User: The target is a type II toxin-antitoxin system HicA family toxin from Methanomicrobiales, possibly just one domain of it.

Target sequence: MRQFRSTLKSMNLLNQMSYESLWGFRGLKLRPVKAEAVIKVLEESGFSFARQKGSHVILQHPDGRSIVIPDHQGEELGRGVLRAIIRQAGLTREEFLTKLLR

Starting nanobody, numbered sequentially like the target: QVQLQESGGGLVQAGGSLRLSCAASGTDFSINWMGWYRQAPGKERELVAGIIFNGKTTYADSVKGRFTISRDNAKNTVYLQMNSLKPEDTAVYYCAVNDPDDSLPYTLVRYWGQGTQVTVSS

The two are predicted to dock like this:
């Protein structure tokens, strides 16, 4: 532990940044996001807008998956709803965040 | 009451073609995902092809370029054109329809047909 931390401190900034990038998005957390941004990510993942039923947007994939997005105007989706959507889409948290941040 | 009736299966020599049909009755499925699964002896049922309301499709890698899914919403029917058939395509083929209001994963097919046997001889 101490020898490992000593080695990291002696690395130059570029090597330290390279080391941290090998961990990917492990330190990044899901934050609430608007439904519009989530819908865009799902469309980039092969889903198509099928219809809106009240406040629920329904997206379909040709492999038979459907995902329902609560779209209350002006509101963000909480972390729990986001985790469920990411799981239903077959994405990892890292894949989702990568597509969201483009 | 929803019913799915497959037809068009049979025995064919390798390199041949078959066209499967699935007529759906009991309600309008124009906005539903429709698809074909198959199950060979001793294997798990697998998705072969799927199609959504806007005509977008997907295919299993093993059938791409050989099989074509299409739908006729006026007849409430989905088709699978199977060309260049191989012995490995031998299976019972099932028509499948999901519920467009269902938020569940693709593994939750709402309705299944009884299946039609496709046998491809060497």
């Amino acid at each position: 532990m101490r020898q490992f931390r000593s080695t990291l401190k002696s690395m130059n900034l570029l090597n330290q940044m390279s080391y941290e990038s090998l961990w990917g998005f492990r330190g990044l957390k899901l934050r609430p996001v608007k439904a519009e941004a989530v819908i865009k990510v799902l469309e980039e993942s092969g889903f198509s807008f099928a219809r809106q039923k009240g406040s629920h947007v329904i997206l379909q994939h040709p492999d038979g998956r459907s995902i329902v997005i609560p779209d209350h105007q002006g509101e963000e989706l909480g972390r729990g709803v986001l985790r469920a959507i990411i799981r239903q889409a077959g994405l990892t948290r890292e894949e989702f965040l990568t597509k969201l941040l483009r | 009451q929803v019913q799915l009736q497959e037809s068009g299966g049979g025995l064919v020599q390798a390199g041949g073609s078959l066209r499967l049909s699935c007529a759906a009755s009991g309600t309008d499925f124009s906005i539903n995902w429709m698809g074909w699964y198959r199950q060979a002896p001793g294997k798990e049922r697998e998705l072969v092809a799927g199609i959504i309301f806007n005509g977008k499709t997907t295919y299993a890698d093993s059938v791409k370029g050989r099989f074509t899914i299409s739908r006729d919403n006026a007849k409430n029917t989905v088709y699978l054109q199977m060309n260049s058939l191989k012995p490995e395509d031998t299976a019972v083929y099932y028509c499948a329809v999901n519920d467009p209001d269902d938020s569940l994963p693709y593994t939750l097919v709402r309705y299944w047909g009884q299946g039609t046997q496709v046998t491809v001889s060497s």

All structures and outcomes here are a model's predictions, plausible but unverified by experiment.

How does the nanobody's Phe53Tyr variant fare against the starting design?

Expert: About equally, by prediction, so it is not kept. In CDR2, Phe53 rests against target Phe49 and Ala50, whereas tyrosine finds no lasting partner. The nanobody shifts, and new contacts from its Pro100 and Tyr106 to target Arg51 and His56 may compensate.

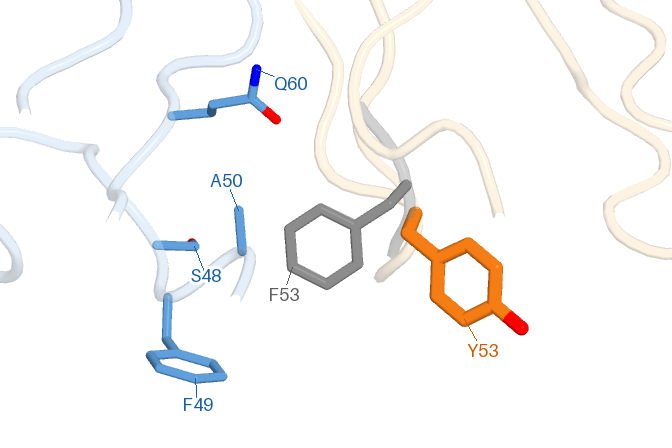
Phe53Tyr near target Ser48, Phe49, Ala50 and Gln60, with the old side chain gray, the new one orange and target residues blue. These views use one predicted model apiece and draw its polar contacts as dashes; only those that persist from model to model count as bonds in the text.

User: Would Asp101Arg with Tyr106Glu, both in CDR3, make a stronger or weaker candidate?

Expert: Much weaker, it seems, with no reliable placement on the target. Asp101 forms salt bridges with target Arg51 and Lys53, so arginine probably turns attraction into repulsion. Tyr106 has no stable contact to lose, though its mutation may contribute.

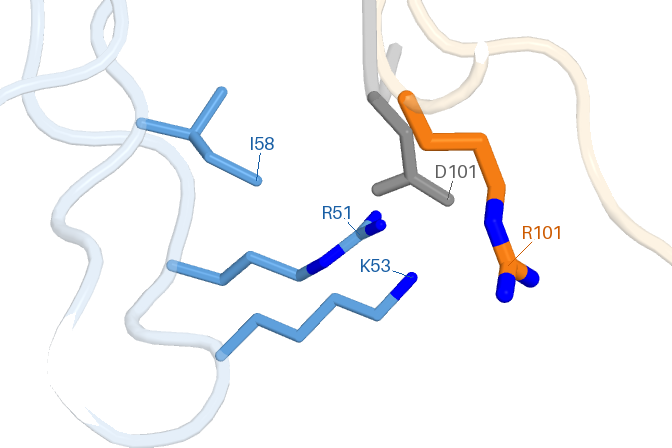
Asp101Arg overlaid on the earlier pose, near target Arg51, Lys53 and Ile58.

User: Where does Trp33Phe with Gly50Val land relative to the running best?

Expert: Far below it in the predictions, without a dependable binding arrangement. CDR1's Trp33 covers the target's Pro62, Asp63 and Gly64 and hydrogen-bonds to the Pro62 backbone. Phenylalanine cannot donate that bond, and valine may crowd the spot where CDR2's Gly50 grazes Pro62. Either could be responsible.

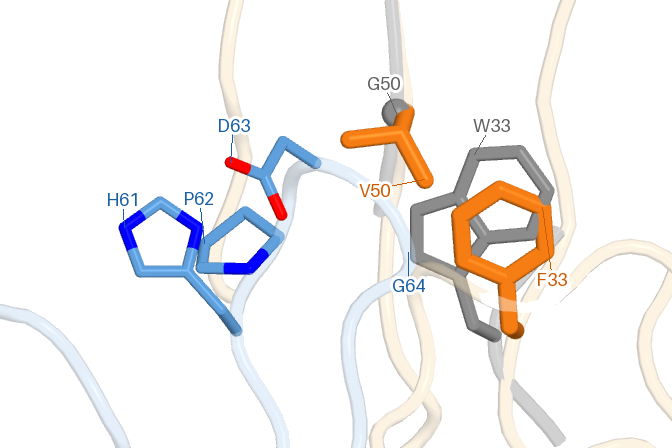
Trp33Phe and Gly50Val overlaid on the earlier pose, beside target His61 through Gly64.

User: How does Pro100Leu with Leu108Met fare?

Expert: It is predicted to fare better and becomes the running best. In CDR3, Pro100 only skims the target, while leucine settles against its Ala50, Arg51 and Ile58. Met108 reaches target Arg65, where Leu108 had no regular partner, and the nanobody's Asp102 gains a hydrogen bond to target His56. Fuller nonpolar contact plausibly helps, but the mutations share the credit.

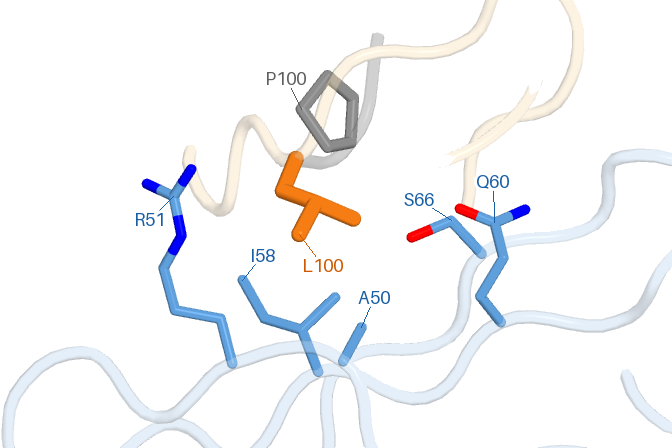
Pro100Leu among target Ala50, Arg51, Ile58, Gln60 and Ser66.

User: Would Lys56Met with Asn98Gln be stronger or weaker?

Expert: Neither; it seems equivalent and is set aside. In CDR2, methionine trades Lys56's hydrogen bond to the target's Gly46 backbone for contact with Gly46 and Pro62. In CDR3, the longer Gln98 bonds to target Ser66 instead of the Gly64 backbone. The nanobody repositions, with gains and losses apparently balancing.

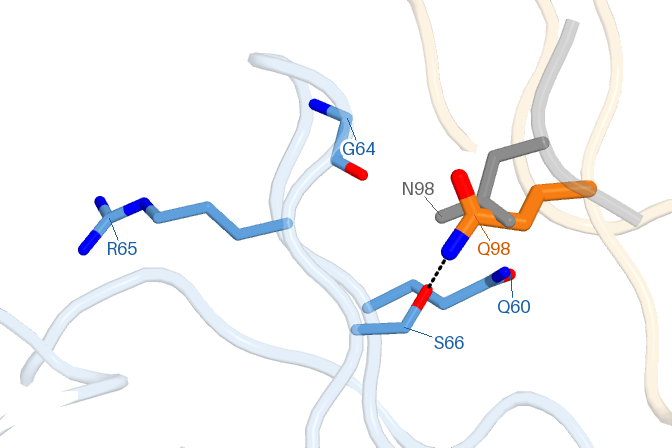
Asn98Gln near target Gln60, Gly64, Arg65 and Ser66.

User: Where does the next step, Ile52Gly with Thr107Gly, land?

Expert: Far below the running best; no convincing complex is predicted. CDR2's Ile52 lies against target Gln60 and Pro62, and glycine removes that nonpolar support. CDR3's Thr107 shares a backbone hydrogen bond with target Ser66. Glycine could still make it, but may loosen the loop.

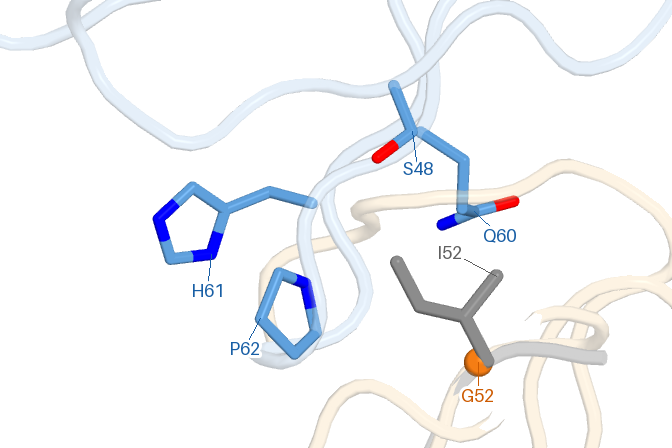
Ile52Gly overlaid on the earlier pose, near target Ser48, Gln60, His61 and Pro62.

User: How does Gly50His with Pro105Ser compare?

Expert: It fares far worse in the model, which cannot place it with confidence. Histidine may be too bulky for Gly50's position beside target Pro62. In CDR3, Pro105 bonds backbone to backbone with target Val68, and serine may lack the rigidity that holds this segment in place.

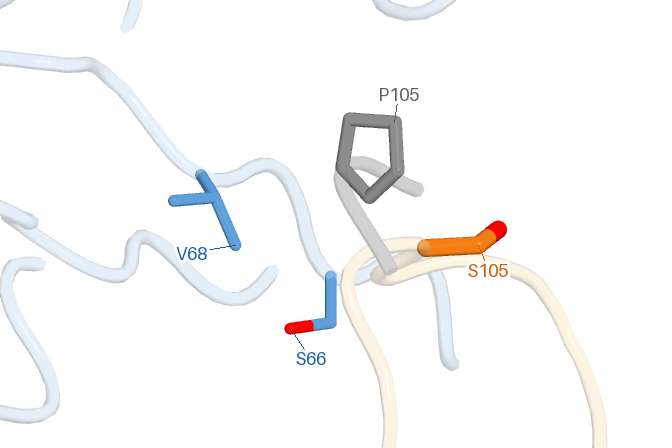
Pro105Ser overlaid on the earlier pose, beside target Ser66 and Val68.

User: Would Lys56Gln alone be stronger or weaker?

Expert: It seems equivalent, so lysine stays. Glutamine hydrogen-bonds to target Ser48 instead of the Gly46 backbone, and the nanobody moves, gaining some contacts and shedding others. Alongside the methionine result, this suggests that position 56 needs no positive charge.

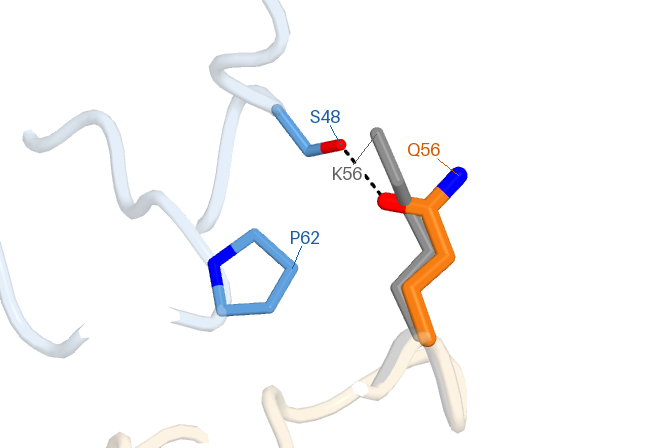
Lys56Gln near target Ser48 and Pro62, with the old binder overlaid on the new pose.

User: Where does Phe29Asp with Pro105Trp land?

Expert: Far below the running best, with no trustworthy predicted fit. Phe29 makes no persistent target contact but may support CDR1 internally, a job poorly suited to charged aspartate. Replacing Pro105 may again disturb its backbone bond to target Val68, though neither replacement is tested alone.

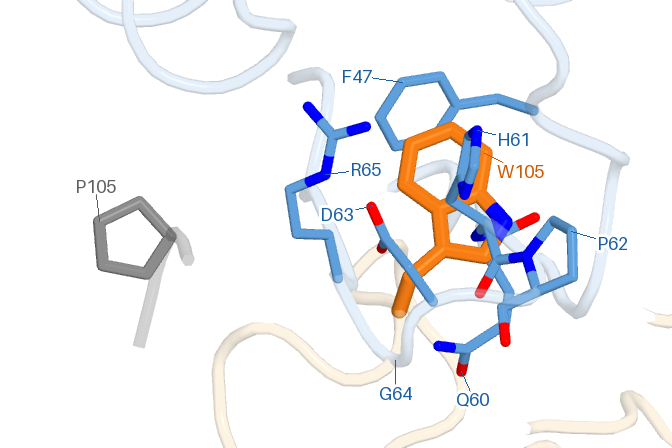
Pro105Trp overlaid on the earlier pose, with target Phe47 and Gln60 through Arg65.

User: How does Gly50Ile with Thr107His fare?

Expert: Far worse by prediction, with its position on the target unresolved. Histidine might disrupt Thr107's backbone pairing with target Ser66. Every larger residue tried at Gly50 accompanies a steep decline, suggesting little room near target Pro62, although each comes with a second mutation.

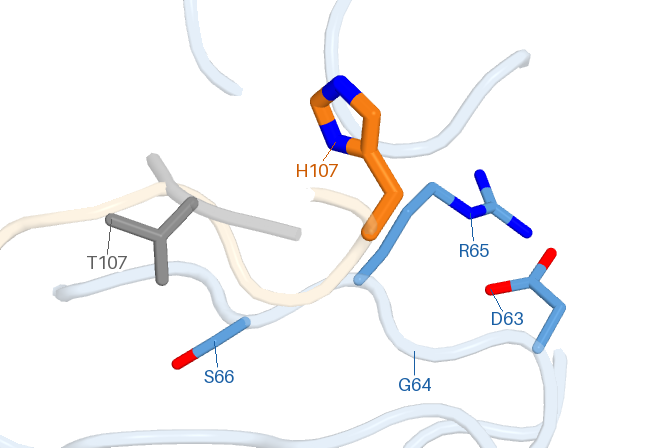
Thr107His overlaid on the earlier pose, beside target Asp63 through Ser66.

User: Would Ile52Pro be stronger or weaker?

Expert: Much weaker, it seems, and no credible binding mode emerges. This single mutation shows that position 52 is sensitive. Proline probably cannot reproduce isoleucine's fit against target Gln60 and Pro62, and its ring may distort CDR2.

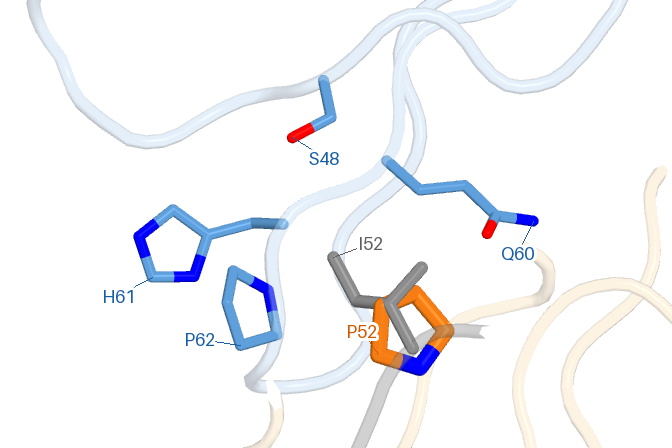
Ile52Pro near target Ser48, Gln60, His61 and Pro62.

User: Where does Ile31Lys with Val109Lys land?

Expert: Above the running best in the predictions, and both are carried forward. In CDR1, Ile31 has no consistent contact at this stage, while Lys31 lies along target Arg51 and bonds through its backbone to Arg51 and Gln60. Both side chains being positive, any benefit there likely comes from shape and backbone placement. The nanobody shifts, bringing its Phe53 against target Ser48 and Gln60. Neither residue at CDR3 position 109 engages the target, but an indirect effect remains possible.

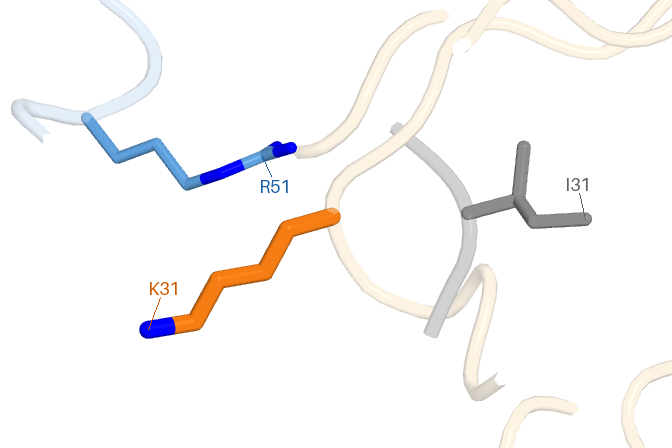
Ile31Lys beside target Arg51, with the old binder overlaid on the new pose.

User: How does Asp99Arg fare?

Expert: About equally in the model, so it is not adopted. CDR3's Asp99 has a salt bridge with target Arg51, while arginine finds no partner, and neighbouring Leu100 moves from target Ile58 to His56. The contacts do not explain why losing the bridge costs so little.

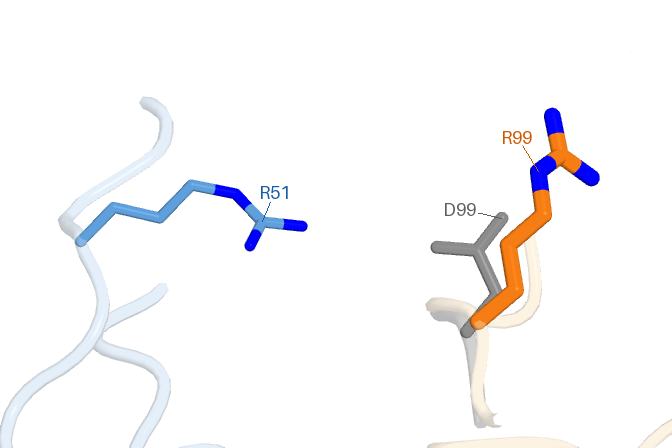
Asp99Arg near target Arg51.

User: Would Asn98Lys with Thr107Arg be stronger or weaker?

Expert: Weaker, it seems. Asn98 now hydrogen-bonds to both the target's Gly64 backbone and Ser66, and lysine keeps only the Gly64 bond. Arg107 loses threonine's light touch on target Val68, and the nanobody's Phe53 lets go of Gln60. Long, positive side chains may fit this strand poorly.

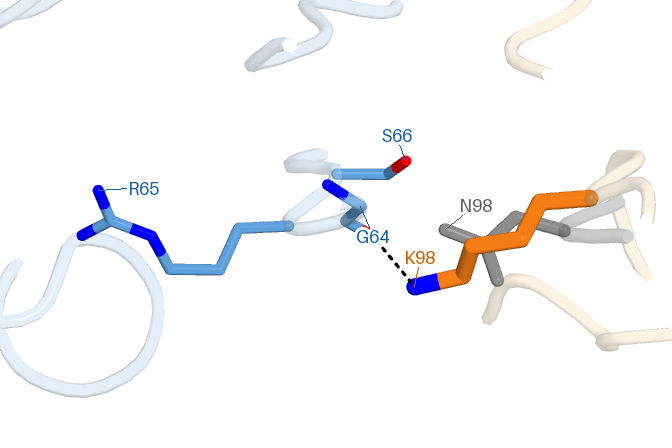
Asn98Lys beside target Gly64, Arg65 and Ser66.

User: Where does Phe53Gln land?

Expert: Above the running best, by prediction, and it takes over. Phenylalanine leans on target Ser48, Phe49, Ala50 and Gln60, bonding to Gln60 through its backbone. Glutamine retains contact with Ala50 and a bond to Gln60, and adds hydrogen bonds to the backbone of Ser48 and Phe49. The nanobody's Asn54 also regains a bond to Ser48. An amide can both donate and accept hydrogen bonds, which probably suits this strand edge better than either aromatic ring.

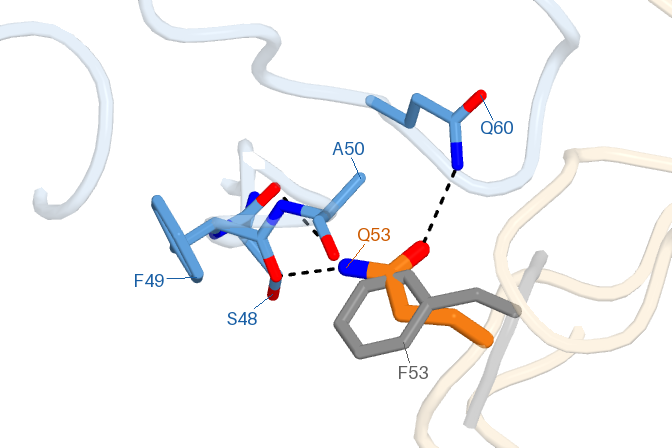
Phe53Gln against target Ser48, Phe49, Ala50 and Gln60.

User: How does Met108Arg with Arg110Leu fare?

Expert: It is predicted to fare worse. Met108 by now nestles against target Ile58, Ser66 and Val68, whereas arginine merely brushes Asp63 and Gly64. Nearby, leucine gives up Arg110's hydrogen bond to the target's Gly64 backbone, and the nanobody's Asn98 loses its own bond there. Both mutations plausibly cost CDR3 some grip.

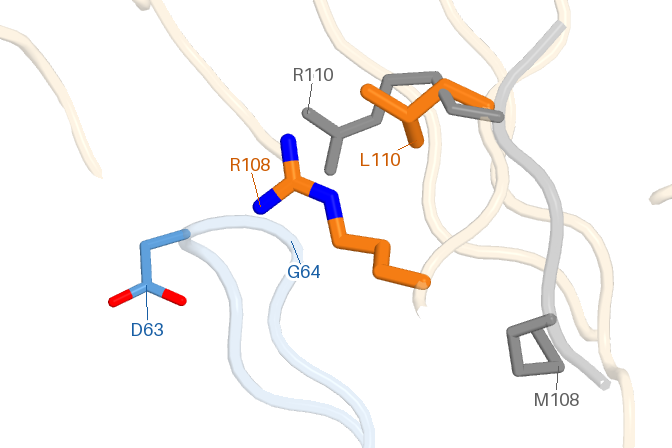
Met108Arg and Arg110Leu near target Asp63 and Gly64, with the old binder overlaid on the new pose.

User: Would Ile52Val with Leu100Ser be stronger or weaker?

Expert: Weaker, it seems. Valine preserves Ile52's contacts with target Gln60, His61 and Pro62. Serine exchanges Leu100's nonpolar contact with target Lys53 and Ile58 for a hydrogen bond to Lys53. That exchange is the likelier cause, though the smaller valine may also matter.

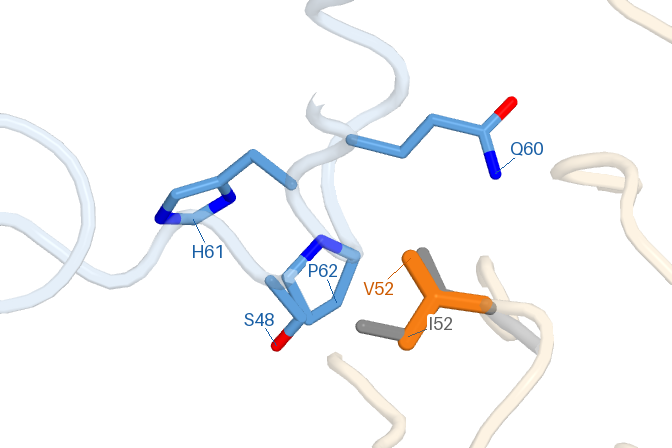
Ile52Val near target Ser48, Gln60, His61 and Pro62.

User: Where does Ile52Gly with Gln53Tyr land?

Expert: Far below the running best in the predictions. Gly52 hardly reaches target Gln60 and abandons His61 and Pro62. Tyr53 touches target Phe49 and Ala50 and keeps bonds to Phe49 and Gln60, but the bonds from nanobody positions 53 and 54 to Ser48 disappear. Both mutations may hurt, and the gap at 52 echoes the earlier glycine result.

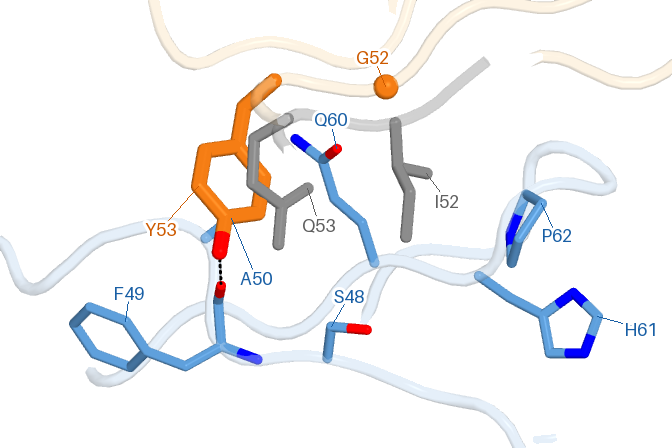
Gln53Tyr and Ile52Gly beside target Ser48 through Ala50 and Gln60 through Pro62.

User: Which design is best overall?

Expert: The one carrying Ile31Lys, Phe53Gln, Pro100Leu, Leu108Met and Val109Lys. It is predicted to be far better than the start, with a confidently modelled interface.

Its sequence: QVQLQESGGGLVQAGGSLRLSCAASGTDFSKNWMGWYRQAPGKERELVAGIIQNGKTTYADSVKGRFTISRDNAKNTVYLQMNSLKPEDTAVYYCAVNDLDDSLPYTMKRYWGQGTQVTVSS

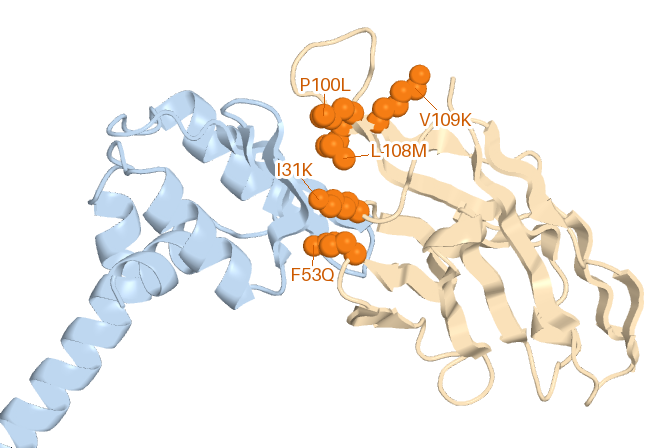
The whole final complex, with the target pale blue, the binder pale orange and side chains that differ from the start as orange spheres.

User: What does this target want from a binder?

Expert: The predictions favor a close fit around the target's Gln60 to Gly64 turn, supplied by the nanobody's Trp33 and branched, nonpolar Ile52, with support from Leu47 and Thr58. Along the target's Ser48 to Ala50 strand, they favor amides at nanobody positions 53 and 54, with glutamine at 53 the only gain traced to a single mutation.

In CDR3, the nonpolar Leu100 and Met108 appear to suit the patch around target Ile58 and Val68, while Asn98 and Arg110 hydrogen-bond to the target's Gly64 backbone. CDR1's Lys31 contributes a backbone bond to target Gln60 and contact with Arg51. Nanobody positions 56 and 99 tolerate the changes tried.

The predictions argue against proline or glycine at nanobody position 52. On the less certain evidence of paired mutations, they also discourage enlarging Gly50, replacing Trp33, Pro105 or Thr107, putting polar residues at 100 or 108, and placing a positive charge at 98 or 101.